Student: A tyrosine flanked by lysines and leucines marks this site on the target, an ACB domain-containing protein. How does our minibinder meet it?

The target sequence is: MQFDKAAGDVKKLKSLPSDSDLLELYALFKQATVGDSDPSKAPGFLDLKGKAKFEAWTKKKGLSKEDAQKAYIAKVEQLIASIGLQ

The starting binder is: SLSYKELRRMILNALQEAWFLAFMNDDSDEEFEEALNRVIAVAYRLGIKDAEELKAQAKRTLKELIEREAKRQ

Here is the predicted structure of the unmutated complex.
Amino acid sequence: MQFDKAAGDVKKLKSLPSDSDLLELYALFKQATVGDSDPSKAPGFLDLKGKAKFEAWTKKKGLSKEDAQKAYIAKVEQLIASIGLQ
Amino acid sequence: SLSYKELRRMILNALQEAWFLAFMNDDSDEEFEEALNRVIAVAYRLGIKDAEELKAQAKRTLKELIEREAKRQ
């Protein structure tokens, strides 16, 4: 499965994944498309959504863009198997 | 031809997709609201009478994530 196809398919899941799976998908997507997070751009402490997303992304630090793409694809395949596509 | 139920489900799917994209792309609250409103405009043109209720349902997931993360602090 290619990365672009996985990103398209995840939008067509029968339902939204769990909150933890959403954060994992976000973190891998950012690592795959941007690379390591930048600590100087961390959100303010009042931005709870941004904080959760940034923390999840930061945990992927050091993972190459290629390896992040592979992990994203694997995660999407897992979700397709458990949730189903529309 | 598409039934009302099928049109309504298509709107729900479009709202879910808009939510997901806004979450993944770090859209601002204003950008998120605008994206949902574009789907709602189509819903109104198709005769979906509970479009605002569908929009509210799509927004609930984001609010729940924020609340859960706040409790972890």
């Amino acid at each position: 499965m290619q990365f672009d196809k996985a990103a398209g398919d995840v939008k067509k899941l029968k339902s939204l994944p769990s909150d933890s799976d959403l954060l994992e998908l976000y973190a891998l997507f950012k690592q795959a498309t941007v690379g390591d997070s930048d600590p100087s751009k961390a959100p303010g402490f009042l931005d709870l959504k941004g904080k959760a997303k940034f923390e999840a992304w930061t945990k992927k630090k050091g993972l190459s863009k290629e390896d992040a793409q592979k992990a994203y694809i694997a995660k999407v395949e897992q979700l397709i198997a458990s949730i189903g596509l529309q | 031809s598409l039934s009302y139920k099928e049109l309504r489900r298509m709107i729900l799917n479009a709202l879910q997709e808009a939510w997901f994209l806004a979450f993944m792309n770090d859209d601002s609250d204003e950008e998120f609201e605008e994206a949902l409103n574009r789907v709602i405009a189509v819903a109104y043109r198709l005769g979906i009478k509970d479009a605002e209720e569908l929009k509210a349902q799509a927004k609930r997931t984001l609010k729940e994530l924020i609340e859960r993360e706040a409790k972890r602090q």

Tutor: That is target Tyr26, which hydrogen-bonds to Asp26 in a binder loop. The binder's first helix lies along the neighboring hydrophobic surface, and its third runs past target Asp19 and Lys49. All structures and binding outcomes here are predictions, with no experimental measurements behind them. Each step is compared with the baseline, the best design so far.

Student: What does Q16L do? Binder Gln16, in the first helix, rests against target Leu16.

Tutor: It gives a poorer predicted binder. The variant has no reliable modelled pose, so contacts cannot tell us why.

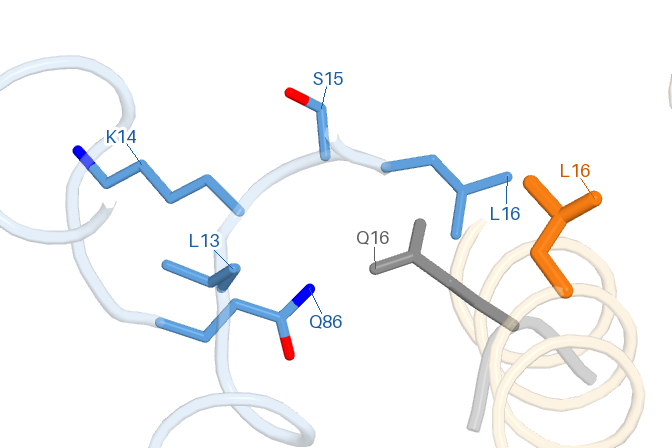
Q16L near target Leu13, Ser15, Leu16 and Gln86, with the old side chain gray, the new one orange and target residues blue. Dashes in these pictures mark polar contacts in a single prediction; a bond that most other predictions lack is treated as absent in the text.

Student: And Q16V with M24V? Besides Gln16, that replaces the first-helix methionine touching target Leu25, Tyr26 and Phe29.

Tutor: The pair is predicted to destabilize the complex greatly. Again the pose is uncertain. Valine is short and favors helices less, so reach or helix stability may suffer, but neither replacement can be blamed alone.

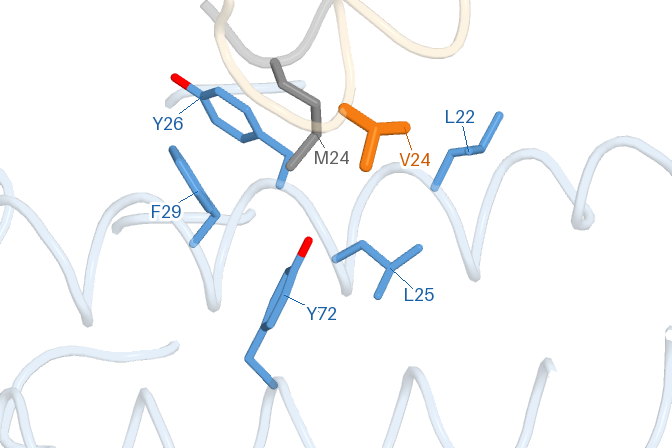
M24V beside target Leu25, Tyr26 and Phe29.

Student: Binder Asp26 forms salt bridges with target Lys30 and Lys53 as well as bonding to the tyrosine. What happens with D26L?

Tutor: The result is a far poorer predicted binder, with no dependable placement. Leucine offers neither a charge nor a side-chain hydrogen bond, so it probably leaves that polar cluster unsatisfied.

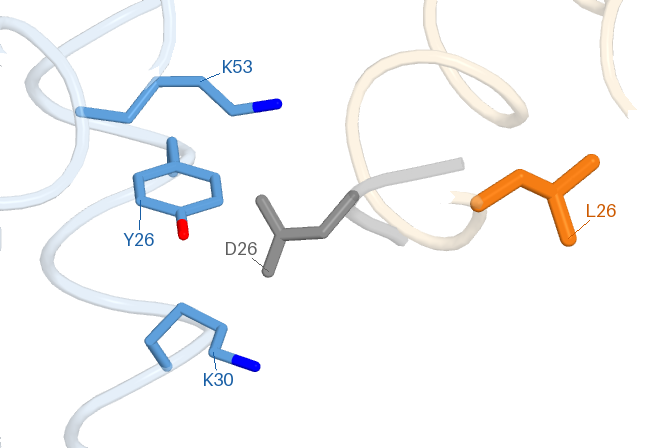
D26L laid onto the earlier design's pose, with target Tyr26, Lys30 and Lys53.

Student: How about L7K with E69I? Binder Leu7, in the first helix, has no lasting target contact, and Glu69, in the third, sits near target Glu55.

Tutor: This is a better predicted binder, and both replacements enter the baseline. Ile69 packs against target Leu23 and Ala52, while Lys7 still finds no steady partner. Trading charge repulsion for hydrophobic contact is the likely benefit, though the step doesn't isolate it. Elsewhere, binder Asp29 loses its salt bridge to target Lys49.

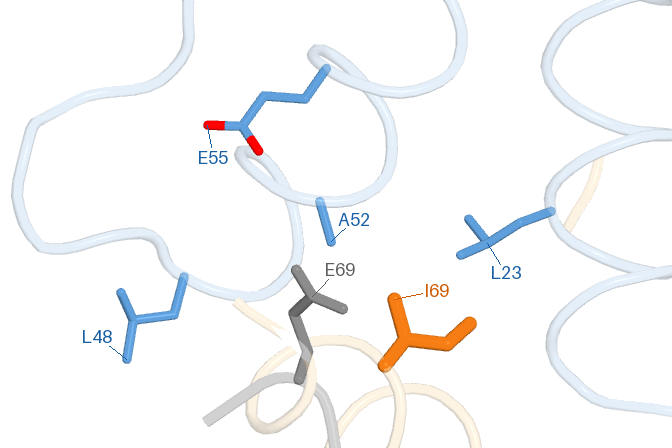
E69I among target Leu23, Leu48, Ala52 and Glu55.

Student: Binder Ile66, also in the third helix, leans on target Lys49. What about I66D?

Tutor: It is predicted to stabilize the complex and is carried forward. Asp66 still touches the lysine and adds a salt bridge to it, which suggests that complementing this charge is worth more than hydrophobic contact alone.

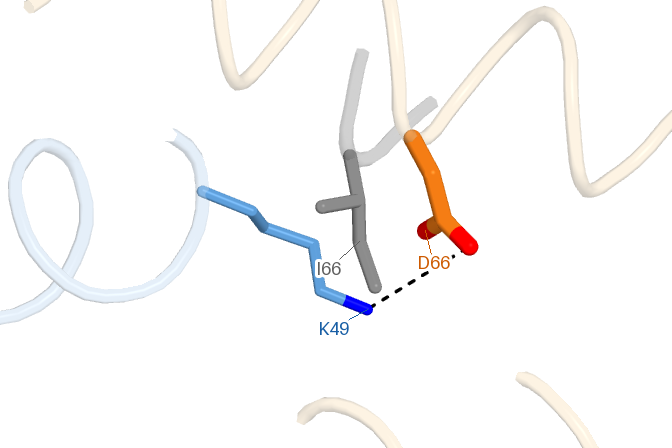
I66D next to target Lys49.

Student: Nearby, binder Arg68 lies against target Asp19 and pairs with its charge. How does R68Y fare?

Tutor: It makes a much poorer predicted binder. Tyrosine keeps the contact but loses the salt bridge, and binder Arg72 comes away from target Ser20. The positive charge seems to be what counts here.

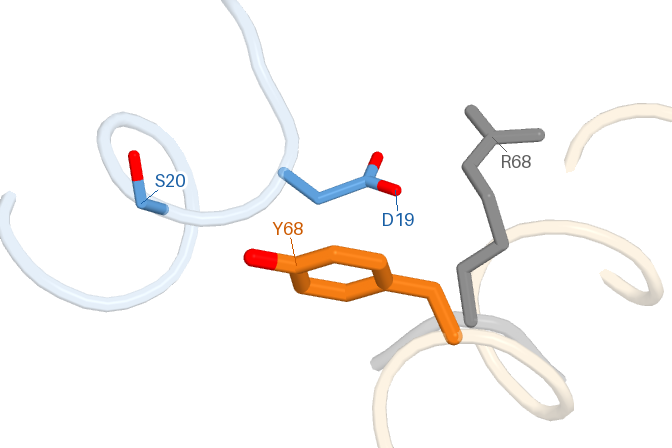
R68Y beside target Asp19 and Ser20.

Student: Binder Phe23, in the first helix, contacts target Leu22, Tyr26 and Lys53, and its backbone hydrogen-bonds to that lysine. What does F23E do?

Tutor: Strong destabilization of the complex is predicted. Glu23 keeps the backbone bond and gains salt bridges to target Lys49 and Lys53, but the ring's packing is gone. Apparently those charge pairs cannot repay the loss of a well-seated hydrophobic group.

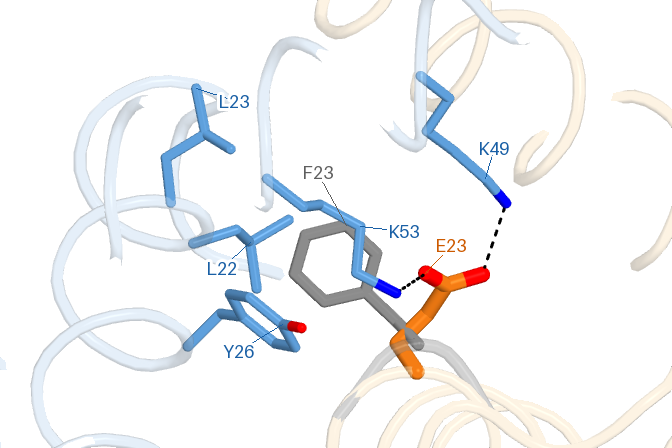
F23E among target Leu22, Tyr26, Lys49 and Lys53.

Student: What of N13Q with F20R, in the same helix? Binder Asn13 hydrogen-bonds to target Gln86, and Phe20 nestles among target Val10, Lys11, Leu16, Leu22 and Leu25.

Tutor: Together they yield a far poorer predicted binder. Gln13 only grazes target Gln86. Arg20 bonds to the backbone of target Val10 and Lys11 but no longer reaches Leu22 or Leu25. A charge in that hydrophobic pocket is a plausible cause, although either replacement could contribute.

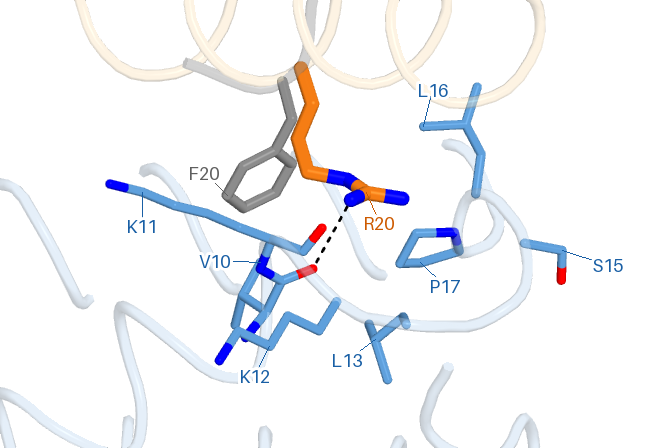
F20R near target Val10, Lys11 and Leu16.

Student: And L21R with D26Y? Binder Leu21, in the first helix, touches target Lys11, while Asp26 still engages target Tyr26, Lys30 and Lys53.

Tutor: This step is predicted to destabilize the complex severely. Arg21 brings a positive charge close to target Lys11, and the binder's new tyrosine rests on target Phe29, abandoning the aspartate's polar bonds. Both look unfavorable, and their shares can't be separated.

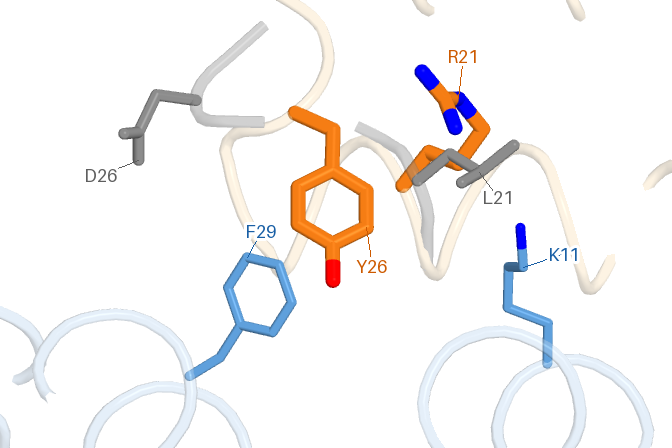
D26Y and L21R with target Lys11 and Phe29, the old binder laid onto the new pose.

Student: Suppose M24R comes with A70I. Binder Met24 touches target Leu25, Tyr26 and Phe29, and Ala70, in the third helix, meets target Leu48 and Lys49.

Tutor: Predicted binding is about the same, so the baseline stays. Arg24 retains only the Phe29 contact, while Ile70 keeps alanine's partners. Both replacements may be tolerated, or a loss at one may offset a gain at the other.

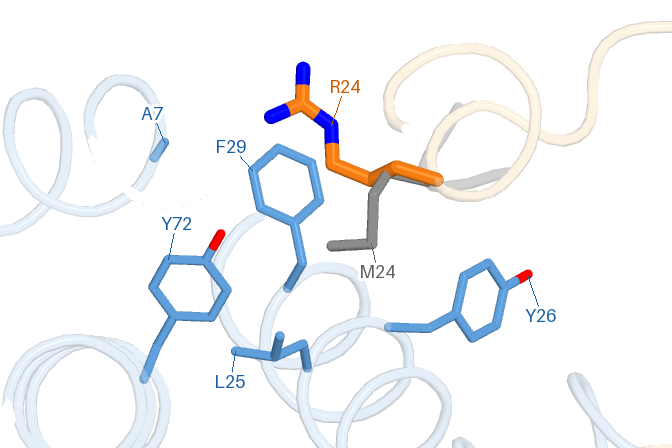
M24R beside target Leu25, Tyr26 and Phe29.

Student: What about L65P with R68P in the third helix? Binder Leu65 contacts target Leu22, and Arg68 has its salt bridge to target Asp19.

Tutor: That variant is a much poorer predicted binder. Pro65 merely brushes target Lys49, Pro68 has no steady partner, and binder Asp66 loses its salt bridge too. Proline lacks the backbone hydrogen that helical bonding needs, so the pair probably distorts this stretch.

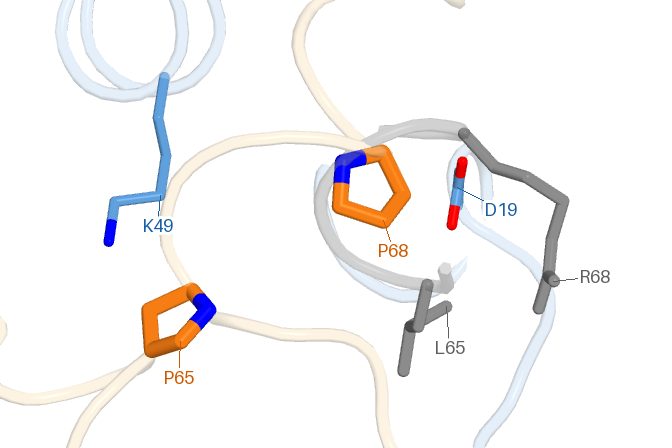
L65P and R68P with target Asp19 and Lys49, the old binder laid onto the new pose.

Student: What if F23E is paired with N13L? That replaces the binder's ring against target Leu22, Tyr26 and Lys53, and its asparagine bonded to target Gln86.

Tutor: The combination is predicted to destabilize the complex. Glu23 again exchanges packing for salt bridges, while binder Leu13 touches target Lys12 and binder Gln16 gains hydrogen bonds to the target backbone. The setback is smaller than with F23E alone, so N13L may soften it.

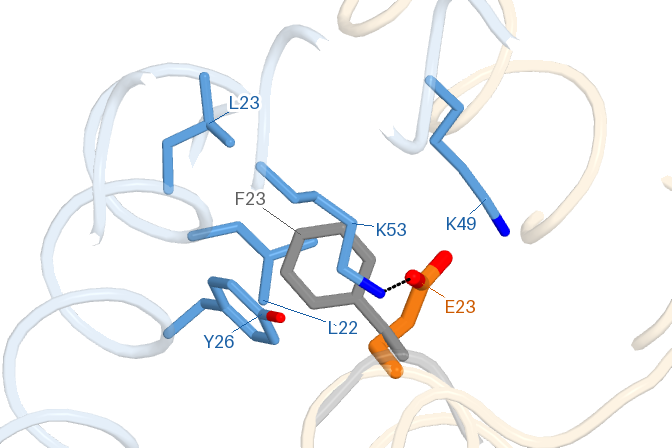
F23E with target Leu22, Leu23, Tyr26, Lys49 and Lys53.

Student: Binder Asp66 pairs with target Lys49. What follows from D66R?

Tutor: A poorer predicted binder. Arg66 still lies against Lys49, but the salt bridge is gone and its charge sits near target Lys53. Since aspartate outranks both isoleucine and arginine, this position appears to prefer a negative charge.

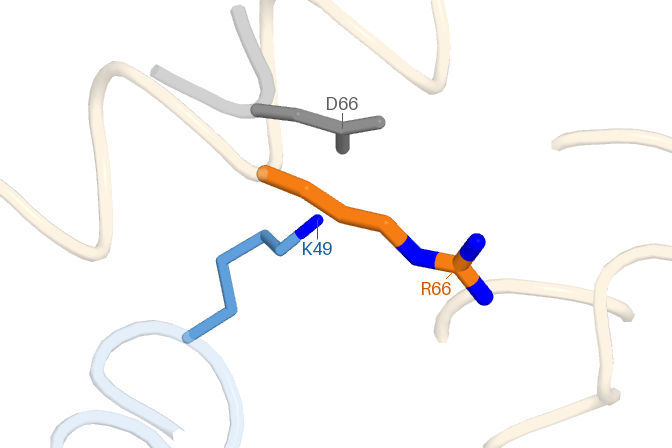
D66R next to target Lys49.

Student: And F20D by itself, replacing the binder ring that sits among target Val10, Lys11 and the leucines?

Tutor: It is predicted to destabilize the complex greatly, and no trustworthy pose emerges. Aspartate is probably too short to fill the pocket and too costly to strip of water. Here the loss can be assigned to position 20 alone.

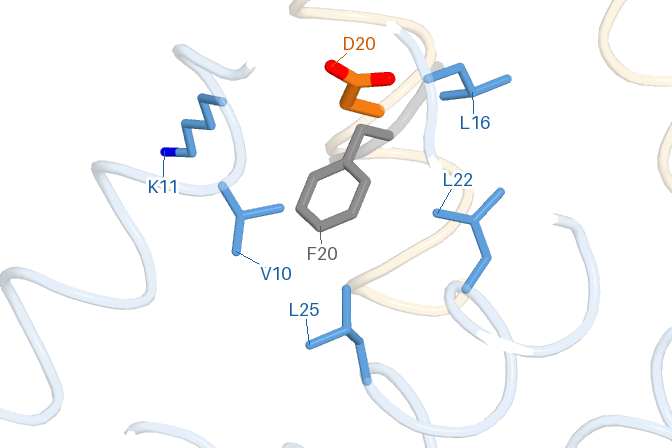
F20D among target Val10, Lys11, Leu16, Leu22 and Leu25.

Student: How about W19I with L62K? Binder Trp19, in the first helix, lies on target Leu16 and Leu22, while Leu62, in the third, hardly reaches target Leu16.

Tutor: This is a far better predicted binder and becomes the baseline. The contacts don't readily explain it: Ile19 only skims target Leu16, and Lys62 sits near the like charge of target Lys49. The binder also loses its hydrogen bond to target Gln86 and its salt bridge to Lys30. However, binder Phe23 now reaches target Leu23, binder Ile69 reaches target Lys49, and binder Gln16 bonds to the backbone of target Leu13. Perhaps removing the bulky tryptophan lets its neighbors settle, but neither replacement is isolated.

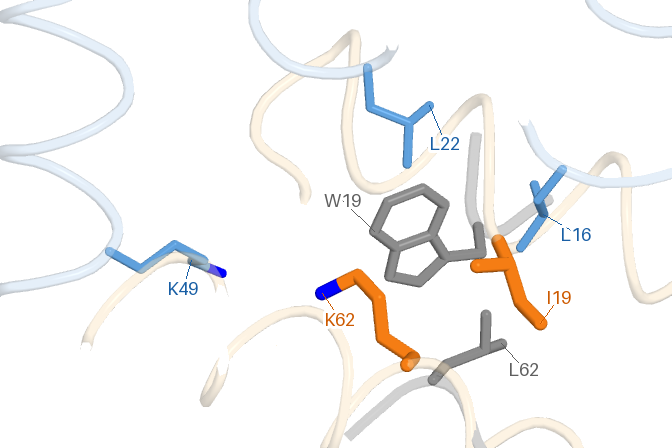
W19I and L62K with target Leu16, Leu22 and Lys49.

Student: Binder Leu65 still touches target Leu22. What does L65R do?

Tutor: It leaves predicted binding essentially unchanged, and the baseline keeps leucine. Arg65 holds the same contact, presumably through the hydrocarbon part of its side chain, and binder Ile19 settles against target Leu16.

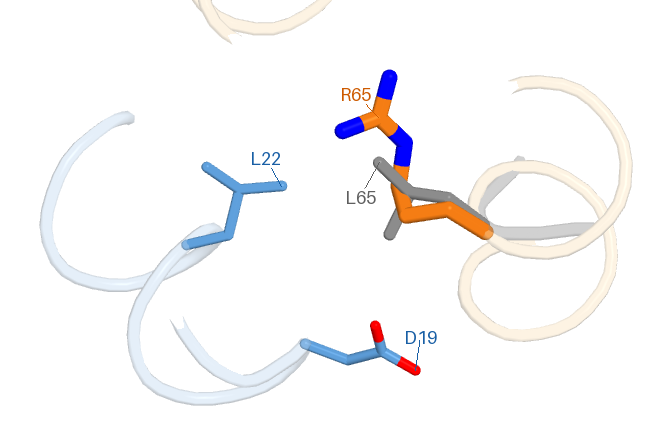
L65R near target Asp19 and Leu22.

Student: Which design ranks highest overall?

Tutor: The one carrying L7K, W19I, L62K, I66D and E69I, a far better predicted binder than the start.

Its sequence is: SLSYKEKRRMILNALQEAIFLAFMNDDSDEEFEEALNRVIAVAYRLGIKDAEELKAQAKRTKKELDERIAKRQ

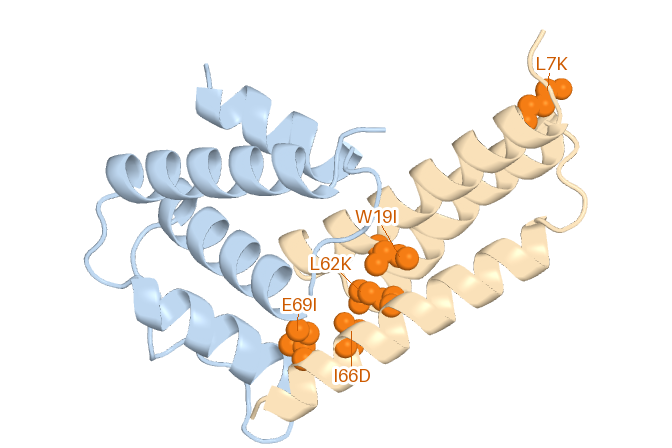
The whole final complex, with the target pale blue, the binder pale orange and side chains that differ from the start as orange spheres.

Student: So what does this target want from a binder?

Tutor: The predictions favor a hydrophobic center bordered by matched charges. Binder Phe20 fills the pocket around target Val10, Leu16 and Leu25, and binder Phe23 covers target Leu22, Leu23 and Tyr26. Around them, they favor aspartate at binder position 26 for target Tyr26 and Lys53, aspartate at 66 for target Lys49, arginine at 68 for target Asp19, and glutamine at 16 beside the target loop. A hydrophobic side chain at binder position 69 and a smaller one at 19 also look useful, though each comes with a second replacement. Position 65 accepts leucine or arginine.

The predictions argue against charges in place of either phenylalanine, even when new polar bonds form. They also disfavor removing the charge at binder position 26 or 68, reversing it at 66, and putting prolines in the third helix.